# Minibinder substitutions against a bacterial cupin

The target is a bacterial Cupin 2 conserved barrel domain protein.

Target sequence: MTDWSNKMIEETIHRRGTTVVRRPVLAPGEAMRWHRDPYHRVSVIFKGDVLAIEYRDVLPRKHISVTPRQVDWDEPSDRIHRAVNVGDGPYEEITVFFLAHPDDVPQPDAP

Starting binder: GIDQLIKSAKWDLENANNKELLPAFAIILALITKVVLGEEKLKELFESFGKPVTTDIEELIETFSEVGESVSPEKMKKELEKVIKELEEKQ

Here is the predicted structure of the unmutated complex.
């Protein structure tokens, strides 16, 4: 059975060549799947207040304030993590990924 | 913050001769314009590329993917320089 709950939270809305655009949407308390981010990416936040970033390893949970109209520019990382919406309202972002090859997975599941 | 936007746009400007990246740059340009610079600037951007204005985010993404496939690096650089200047004025 595919983990479709992660697909409901994160949706690929455009894929062409090495460009992928995803739209994760999290209700309060929902989390993205555990993943790595091996690609450079730019995120635009449409809704949000507070995220908790959780790490699979020993790093402590990190709280990040987010605001609508915020844009983040993020470099690749091997660290396994997930974002949790710990705010009271919905979280929504749109993220543009720069893949190395057209058929790459932008945010591969963590082993 | 607005410094991350400027950093992103400057990276795109530095890499605008790589035509493979231009669709992503164009989409990012349109998204930044929509959410940070506002509706009037977004309309000007659509008009600059001869594209019909839309408020639908998926249509915007598809339109600017197409823009990126045909835009010259020179045109892309000019649009990126304009956005960087506008972002710096907001700091």
């Amino acid at each position: 059975m595919t983990d479709w709950s992660n697909k409901m939270i994160e949706e690929t809305i455009h894929r062409r060549g090495t460009t992928v655009v995803r739209r994760p949407v999290l209700a309060p308390g929902e989390a993205m799947r555990w993943h790595r981010d091996p690609y450079h990416r730019v995120s635009v936040i449409f809704k949000g207040d507070v995220l908790a970033i959780e790490y699979r390893d020993v790093l402590p949970r990190k709280h990040i304030s987010v605001t609508p109209r915020q844009v983040d520019w993020d470099e690749p990382s091997d660290r396994i993590h997930r974002a949790v919406n710990v705010g009271d309202g919905p979280y929504e972002e749109i993220t543009v990924f720069f893949l190395a090859h057209p058929d790459d997975v932008p945010q591969p599941d963590a082993p | 913050g607005i410094d991350q936007l400027i950093k992103s746009a400057k990276w795109d400007l530095e890499n605008a001769n790589n035509k493979e990246l231009l669709p992503a740059f164009a989409i990012i340009l349109a998204l930044i314009t929509k959410v940070v610079l506002g509706e009037e600037k977004l309309k000007e951007l659509f008009e600059s590329f001869g594209k019909p204005v839309t408020t639908d985010i998926e249509e915007l993404i598809e339109t600017f993917s197409e823009v990126g496939e045909s835009v010259s690096p020179e045109k892309m650089k000019k649009e990126l320089e304009k956005v960087i200047k506008e972002l710096e004025e907001k700091q």

All structures and changes in binding described here come from prediction, not from experiment.

## Ile32→Leu + Glu58→Asp + Glu66→Phe

In the starting binder, Glu58 rests against the target's Ile13, while Ile32 and Glu66 only graze its Val71 and Arg16. With all three replaced, the design is less likely to bind, by the model. Leu32 now meets target Val71, but Asp58 nearly loses Ile13, Phe66 finds no lasting partner, and binder Leu21 leaves target Phe98. These losses may outweigh the gain. The start remains the running best.

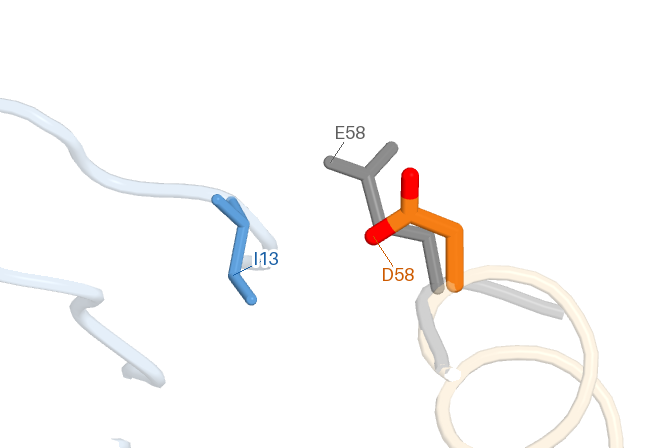
Glu58→Asp, with the old side chain in gray, the new in orange and the target's Ile13 in blue. Throughout, dashed lines are the polar contacts of just the one model drawn; the text goes by what most predictions agree on, which may be fewer bonds.

## Lys34→Thr + Val36→Leu + Ile57→Leu

Lys34 has no stable contact, Val36's backbone hydrogen-bonds to target Arg69, and Ile57 lies against target Ile94. The predicted likelihood of binding hardly moves, and the substitutions are dropped. Leu36 loses the hydrogen bond, while Leu57 shifts to target Phe46, plausibly trading one hydrophobic contact for another.

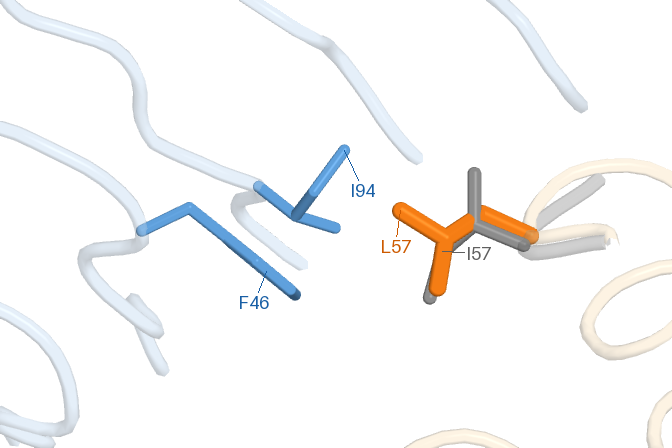
Ile57→Leu with target Phe46 and Ile94.

## Trp11→Asn + Ala24→Val + Ile61→Tyr

Trp11 spans the target's His40, Trp73 and Phe98, Ala24 meets its Thr19 and Phe98, and Ile61 covers its Ile13, His14 and Val21. The model finds this variant far less likely to bind. No reliable pose emerges. Losing the broad indole ring could be responsible, as could crowding at positions 24 and 61.

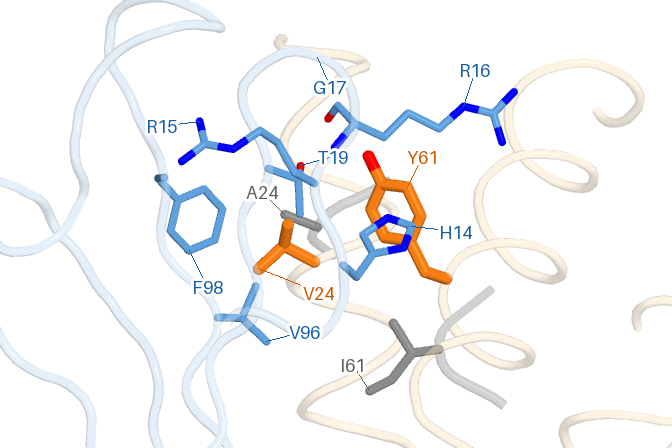
Ile61→Tyr and Ala24→Val overlaid on the earlier pose, with target residues including His14, Arg16, Thr19 and Phe98.

## Ile27→Thr + Ile57→Thr + Glu62→Pro

Ile27 skims the target's His14, Thr19, Val21 and Val96, Ile57 contacts its Ile94, and Glu62 hydrogen-bonds to its His14. Binding becomes much less likely in the prediction, and the binder's placement is uncertain. Proline lacks a backbone NH and may disrupt helix 4, while the threonines reduce hydrophobic surface.

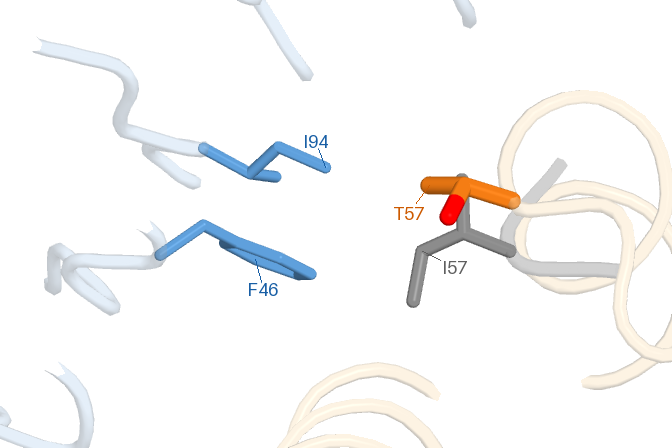
Ile57→Thr with target Phe46 and Ile94.

## Ile28→Leu + Lys34→Thr + Val36→Asp

Ile28, on helix 2, sits against target Val42, Val96 and Phe98. Lys34 has no steady partner, and Val36's backbone bonds to target Arg69. By the model, the result is far less likely to bind, with no dependable pose. Thr34 appeared earlier in a neutral combination, so suspicion falls on Leu28's different branching or Asp36's charge.

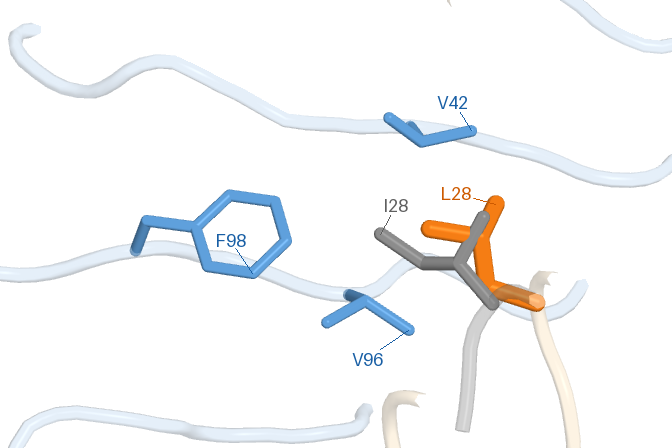
Ile28→Leu with target Val42, Val96 and Phe98.

## Trp11→Leu + Ile61→Thr + Ser65→Asp

Trp11 covers the target's His40, Trp73 and Phe98. On helix 4, Ile61 touches target Ile13, His14 and Val21, and Ser65 hydrogen-bonds to that histidine. The modelled chance of binding falls steeply. Asp65 adds a salt bridge to target Arg16, but Leu11 loses the aromatic cluster and Thr61 keeps only His14. One charge pair apparently cannot repay so much lost packing.

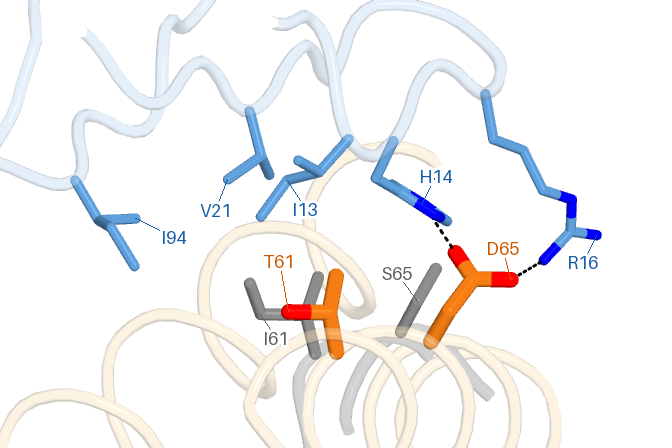
Ile61→Thr and Ser65→Asp with target Ile13, His14, Arg16, Val21 and Ile94.

## Leu31→Lys

Leu31, on helix 2, presses against target Val44. This substitution alone leaves the design far less likely to bind, by the model. There is no trustworthy pose to inspect, but burying a charge against a nonpolar strand surface is probably costly.

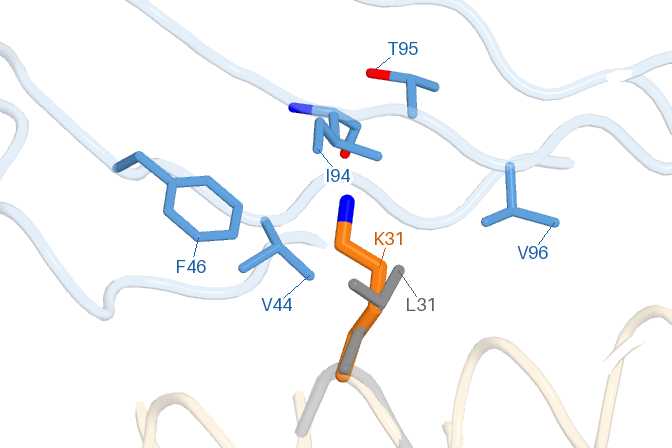
Leu31→Lys overlaid on the earlier pose, with target residues including Val44, Phe46, Ile94 and Val96.

## Ile28→Ala + Lys34→Tyr + Glu58→Met

Ile28 contacts the target's Val42, Val96 and Phe98, Glu58 leans on its Ile13, and Lys34 has no regular contact. The model rates this combination more likely to bind, and it becomes the running best.

Ala28 retains target Val42 and Phe98, Met58 retains Ile13, and Tyr34's backbone bonds to target Arg69. Binder Glu20 and Ala24 gain backbone hydrogen bonds to target Thr18 and Thr19, though some packing elsewhere is lost. Alanine may let helix 2 settle closer, and methionine may suit a nonpolar neighbour better than glutamate does, but the three contributions cannot be separated.

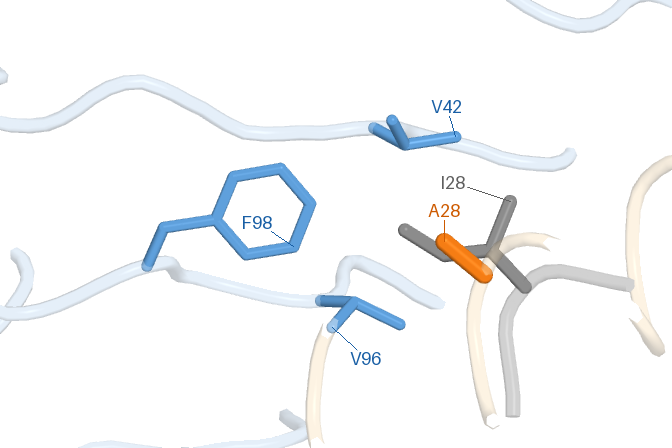
Ile28→Ala with target Val42, Val96 and Phe98.

## Leu31→Trp

In the new running best, Leu31 still meets target Val44. With tryptophan there, predicted binding is much less likely, and the model cannot settle on a pose. The ring is probably too bulky. Together with the lysine result, this suggests a site that needs both nonpolar character and moderate size.

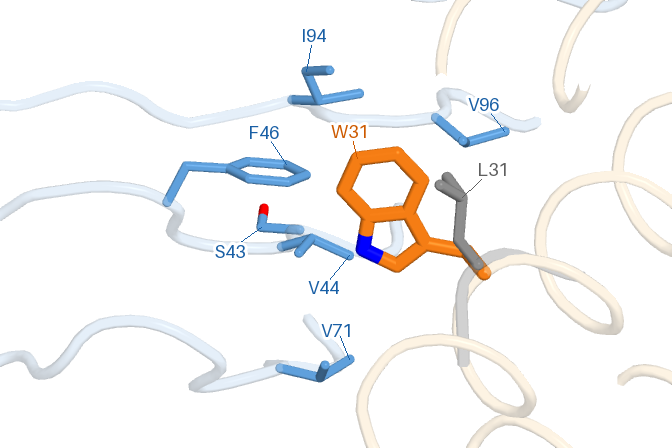
Leu31→Trp overlaid on the earlier pose, with target residues including Val44, Phe46, Val71 and Ile94.

## Gln4→Phe + Val35→Glu + Ile61→Tyr

Gln4 brushes target Trp73, and Ile61 contacts target His14 and Val21. Val35 lies against target Val44, Arg69 and Val71, with a backbone bond to the arginine. The variant is far less likely to bind, by the model. It docks differently, with Phe4 on the target's aromatic cluster, Glu35 on its Val71 and Trp73, and Tyr61 on its Ile94. Charge at 35 or bulk at 61 may disfavor the original arrangement.

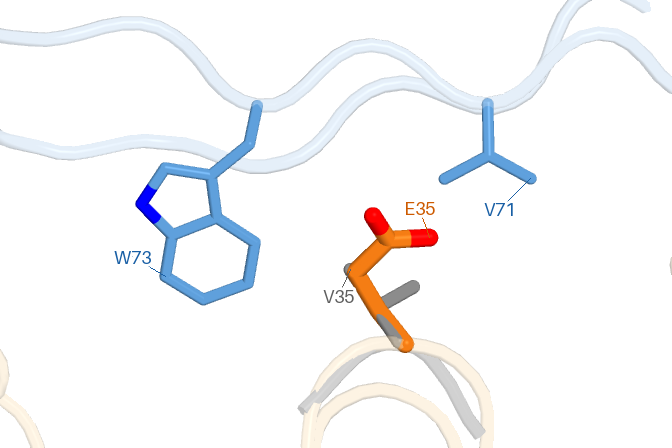
Val35→Glu with target Val71 and Trp73, the old binder overlaid on the new pose.

## Leu5→Ala

Leu5, on helix 1, rests on target Val71. Shortening it makes the design more likely to bind in the model, and Ala5 joins the running best.

Ala5 still reaches Val71. Binder Gly1 now forms a backbone-to-backbone hydrogen bond with that valine, while Gln4 meets target Asp72 and bonds to the backbone of target Trp73. Binder Ala28 and Val35 give up some packing. The smaller side chain probably lets helix 1 approach the strand closely enough for the new bonds.

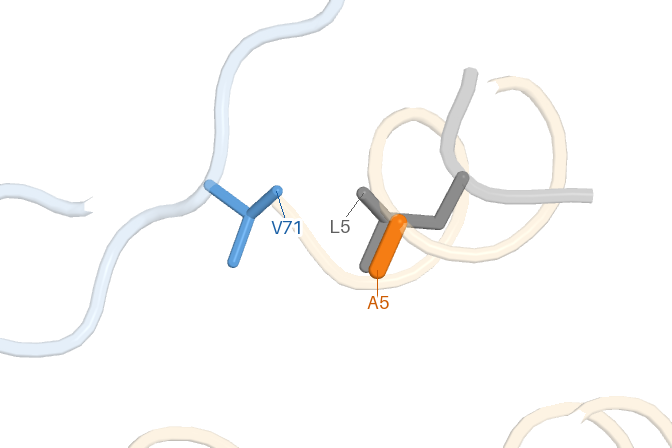
Leu5→Ala with target Val71.

## Tyr34→His

Tyr34 now only grazes target Arg69. The histidine variant is predicted to be about as likely to bind and is not kept. His34 is equally peripheral, which may explain the tolerance, although binder Leu31 loses its packing against target Val44.

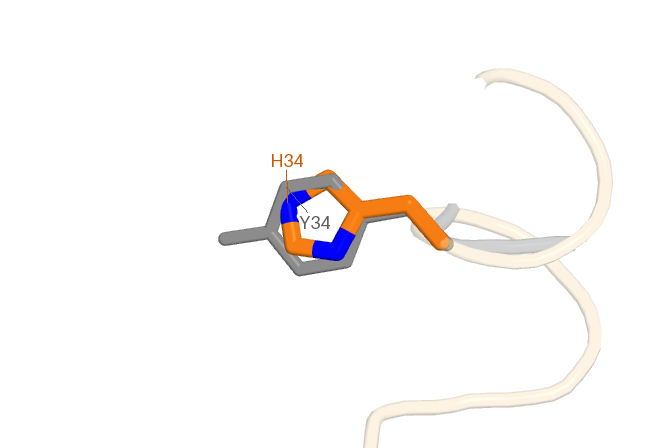
Tyr34→His, with no target residue near enough to draw.

## Gly38→Trp

Gly38 sits in a binder loop without a consistent target contact. The computed chance of binding stays level, so glycine remains. Trp38 does lie against target Arg69, but contact with a flexible side chain at the rim may be worth little.

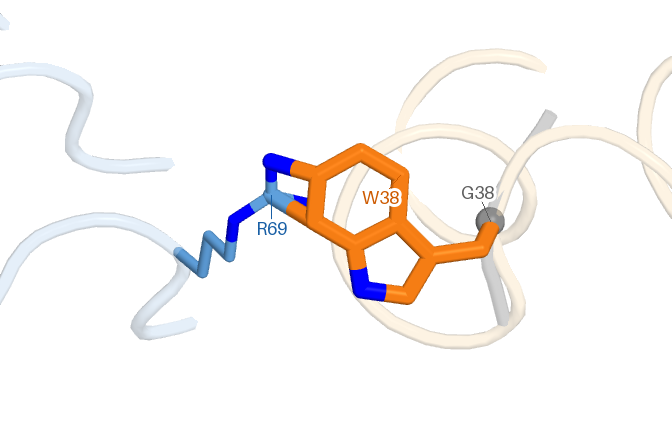
Gly38→Trp with target Arg69.

## Trp11→Lys + Ala24→Glu + Met58→Trp

Trp11 occupies the target's aromatic cluster, and Met58 touches its Ile13. Ala24 fits against target Thr19 and Phe98, bonding to the threonine through its backbone. The model judges binding far less likely and offers no firm pose. Two charges at closely packed sites are plausible causes, though Trp58's bulk may contribute.

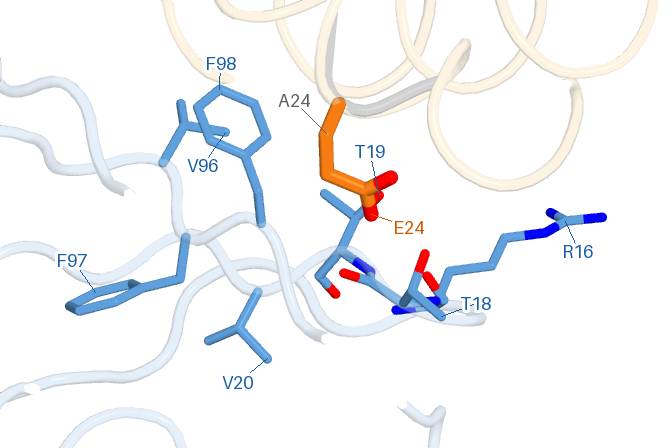
Ala24→Glu overlaid on the earlier pose, with target residues including Arg16, Thr19, Val96 and Phe98.

## Leu21→Tyr + Ala28→Tyr + Val35→Trp

Leu21 contacts the target's Phe98, Ala28 lightly touches its Val42 and Phe98, and Val35 meets its Val44, Phe46 and Arg69. Enlarging all three makes binding much less likely, by the model. Tyr21 adds a hydrogen bond to the backbone of target Leu99, Tyr28 presses on Val42, and Trp35 keeps the valine's partners. However, binder Leu31 and Ile57 lose target Val44 and Ile94, suggesting that the rings prop the surfaces apart.

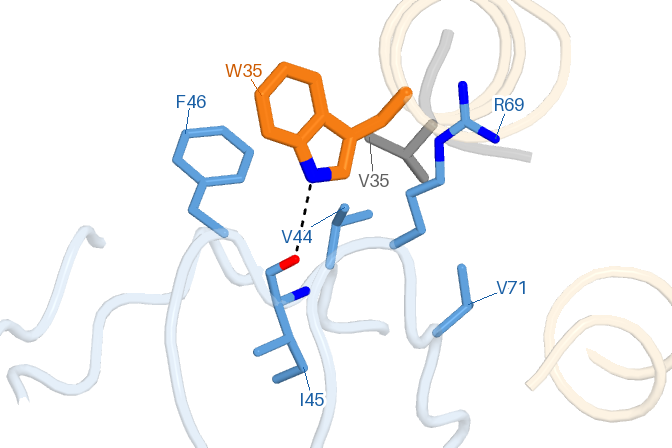
Val35→Trp with target Val44, Ile45, Phe46, Arg69 and Val71.

## Gly1→Asn

The binder's Gly1 shares a backbone hydrogen bond with target Val71. Predicted binding is about as likely with asparagine, and the running best stands. Asn1 loses the bond and merely brushes target Gln70 and Val71, so this bond alone probably does not explain the benefit of Ala5.

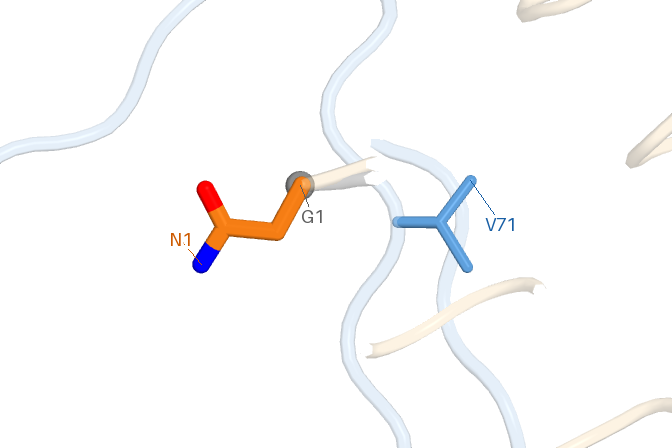
Gly1→Asn with target Val71.

## Leu5→Ala + Ile28→Ala + Lys34→Tyr + Glu58→Met

The best design overall carries these four substitutions. By the model, it is far more likely to bind than the start, and its interface is predicted with confidence.

Final binder: GIDQAIKSAKWDLENANNKELLPAFAIALALITYVVLGEEKLKELFESFGKPVTTDIMELIETFSEVGESVSPEKMKKELEKVIKELEEKQ

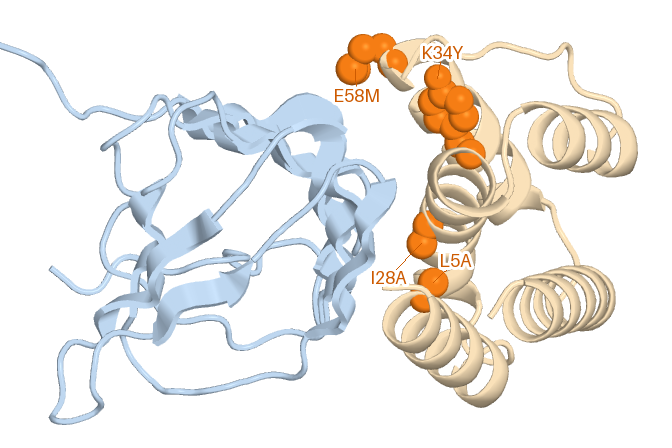
The final complex, with the target in pale blue, the binder in pale orange and side chains that differ from the start as orange spheres.

## What the target wants from a binder

The predictions favor closely fitting nonpolar side chains against the target's strands. The clearest evidence comes from single substitutions: binder position 31 prefers leucine to lysine or tryptophan against target Val44, and position 5 prefers alanine to leucine against target Val71.

Combined substitutions give less certain support for the rest. They favor a large aromatic, Trp11, across the target's His40, Trp73 and Phe98, and small residues at 24 and 28 near its Phe98. Medium-sized hydrophobic residues suit the remaining core: Val35 on the target's Val44 and Phe46, Ile57 or Leu57 near its Phe46, Met58 on its Ile13, and Ile61 on its Ile13, His14 and Val21. The final model also retains Ser65's hydrogen bond to target His14 and Glu69's salt bridge to target Arg16, neither tested alone.

Binder positions 1, 34 and 38 tolerate the single changes tried. The predictions argue against adding charge or bulky rings to the packed face of helix 2, giving up Trp11, or placing proline within helix 4.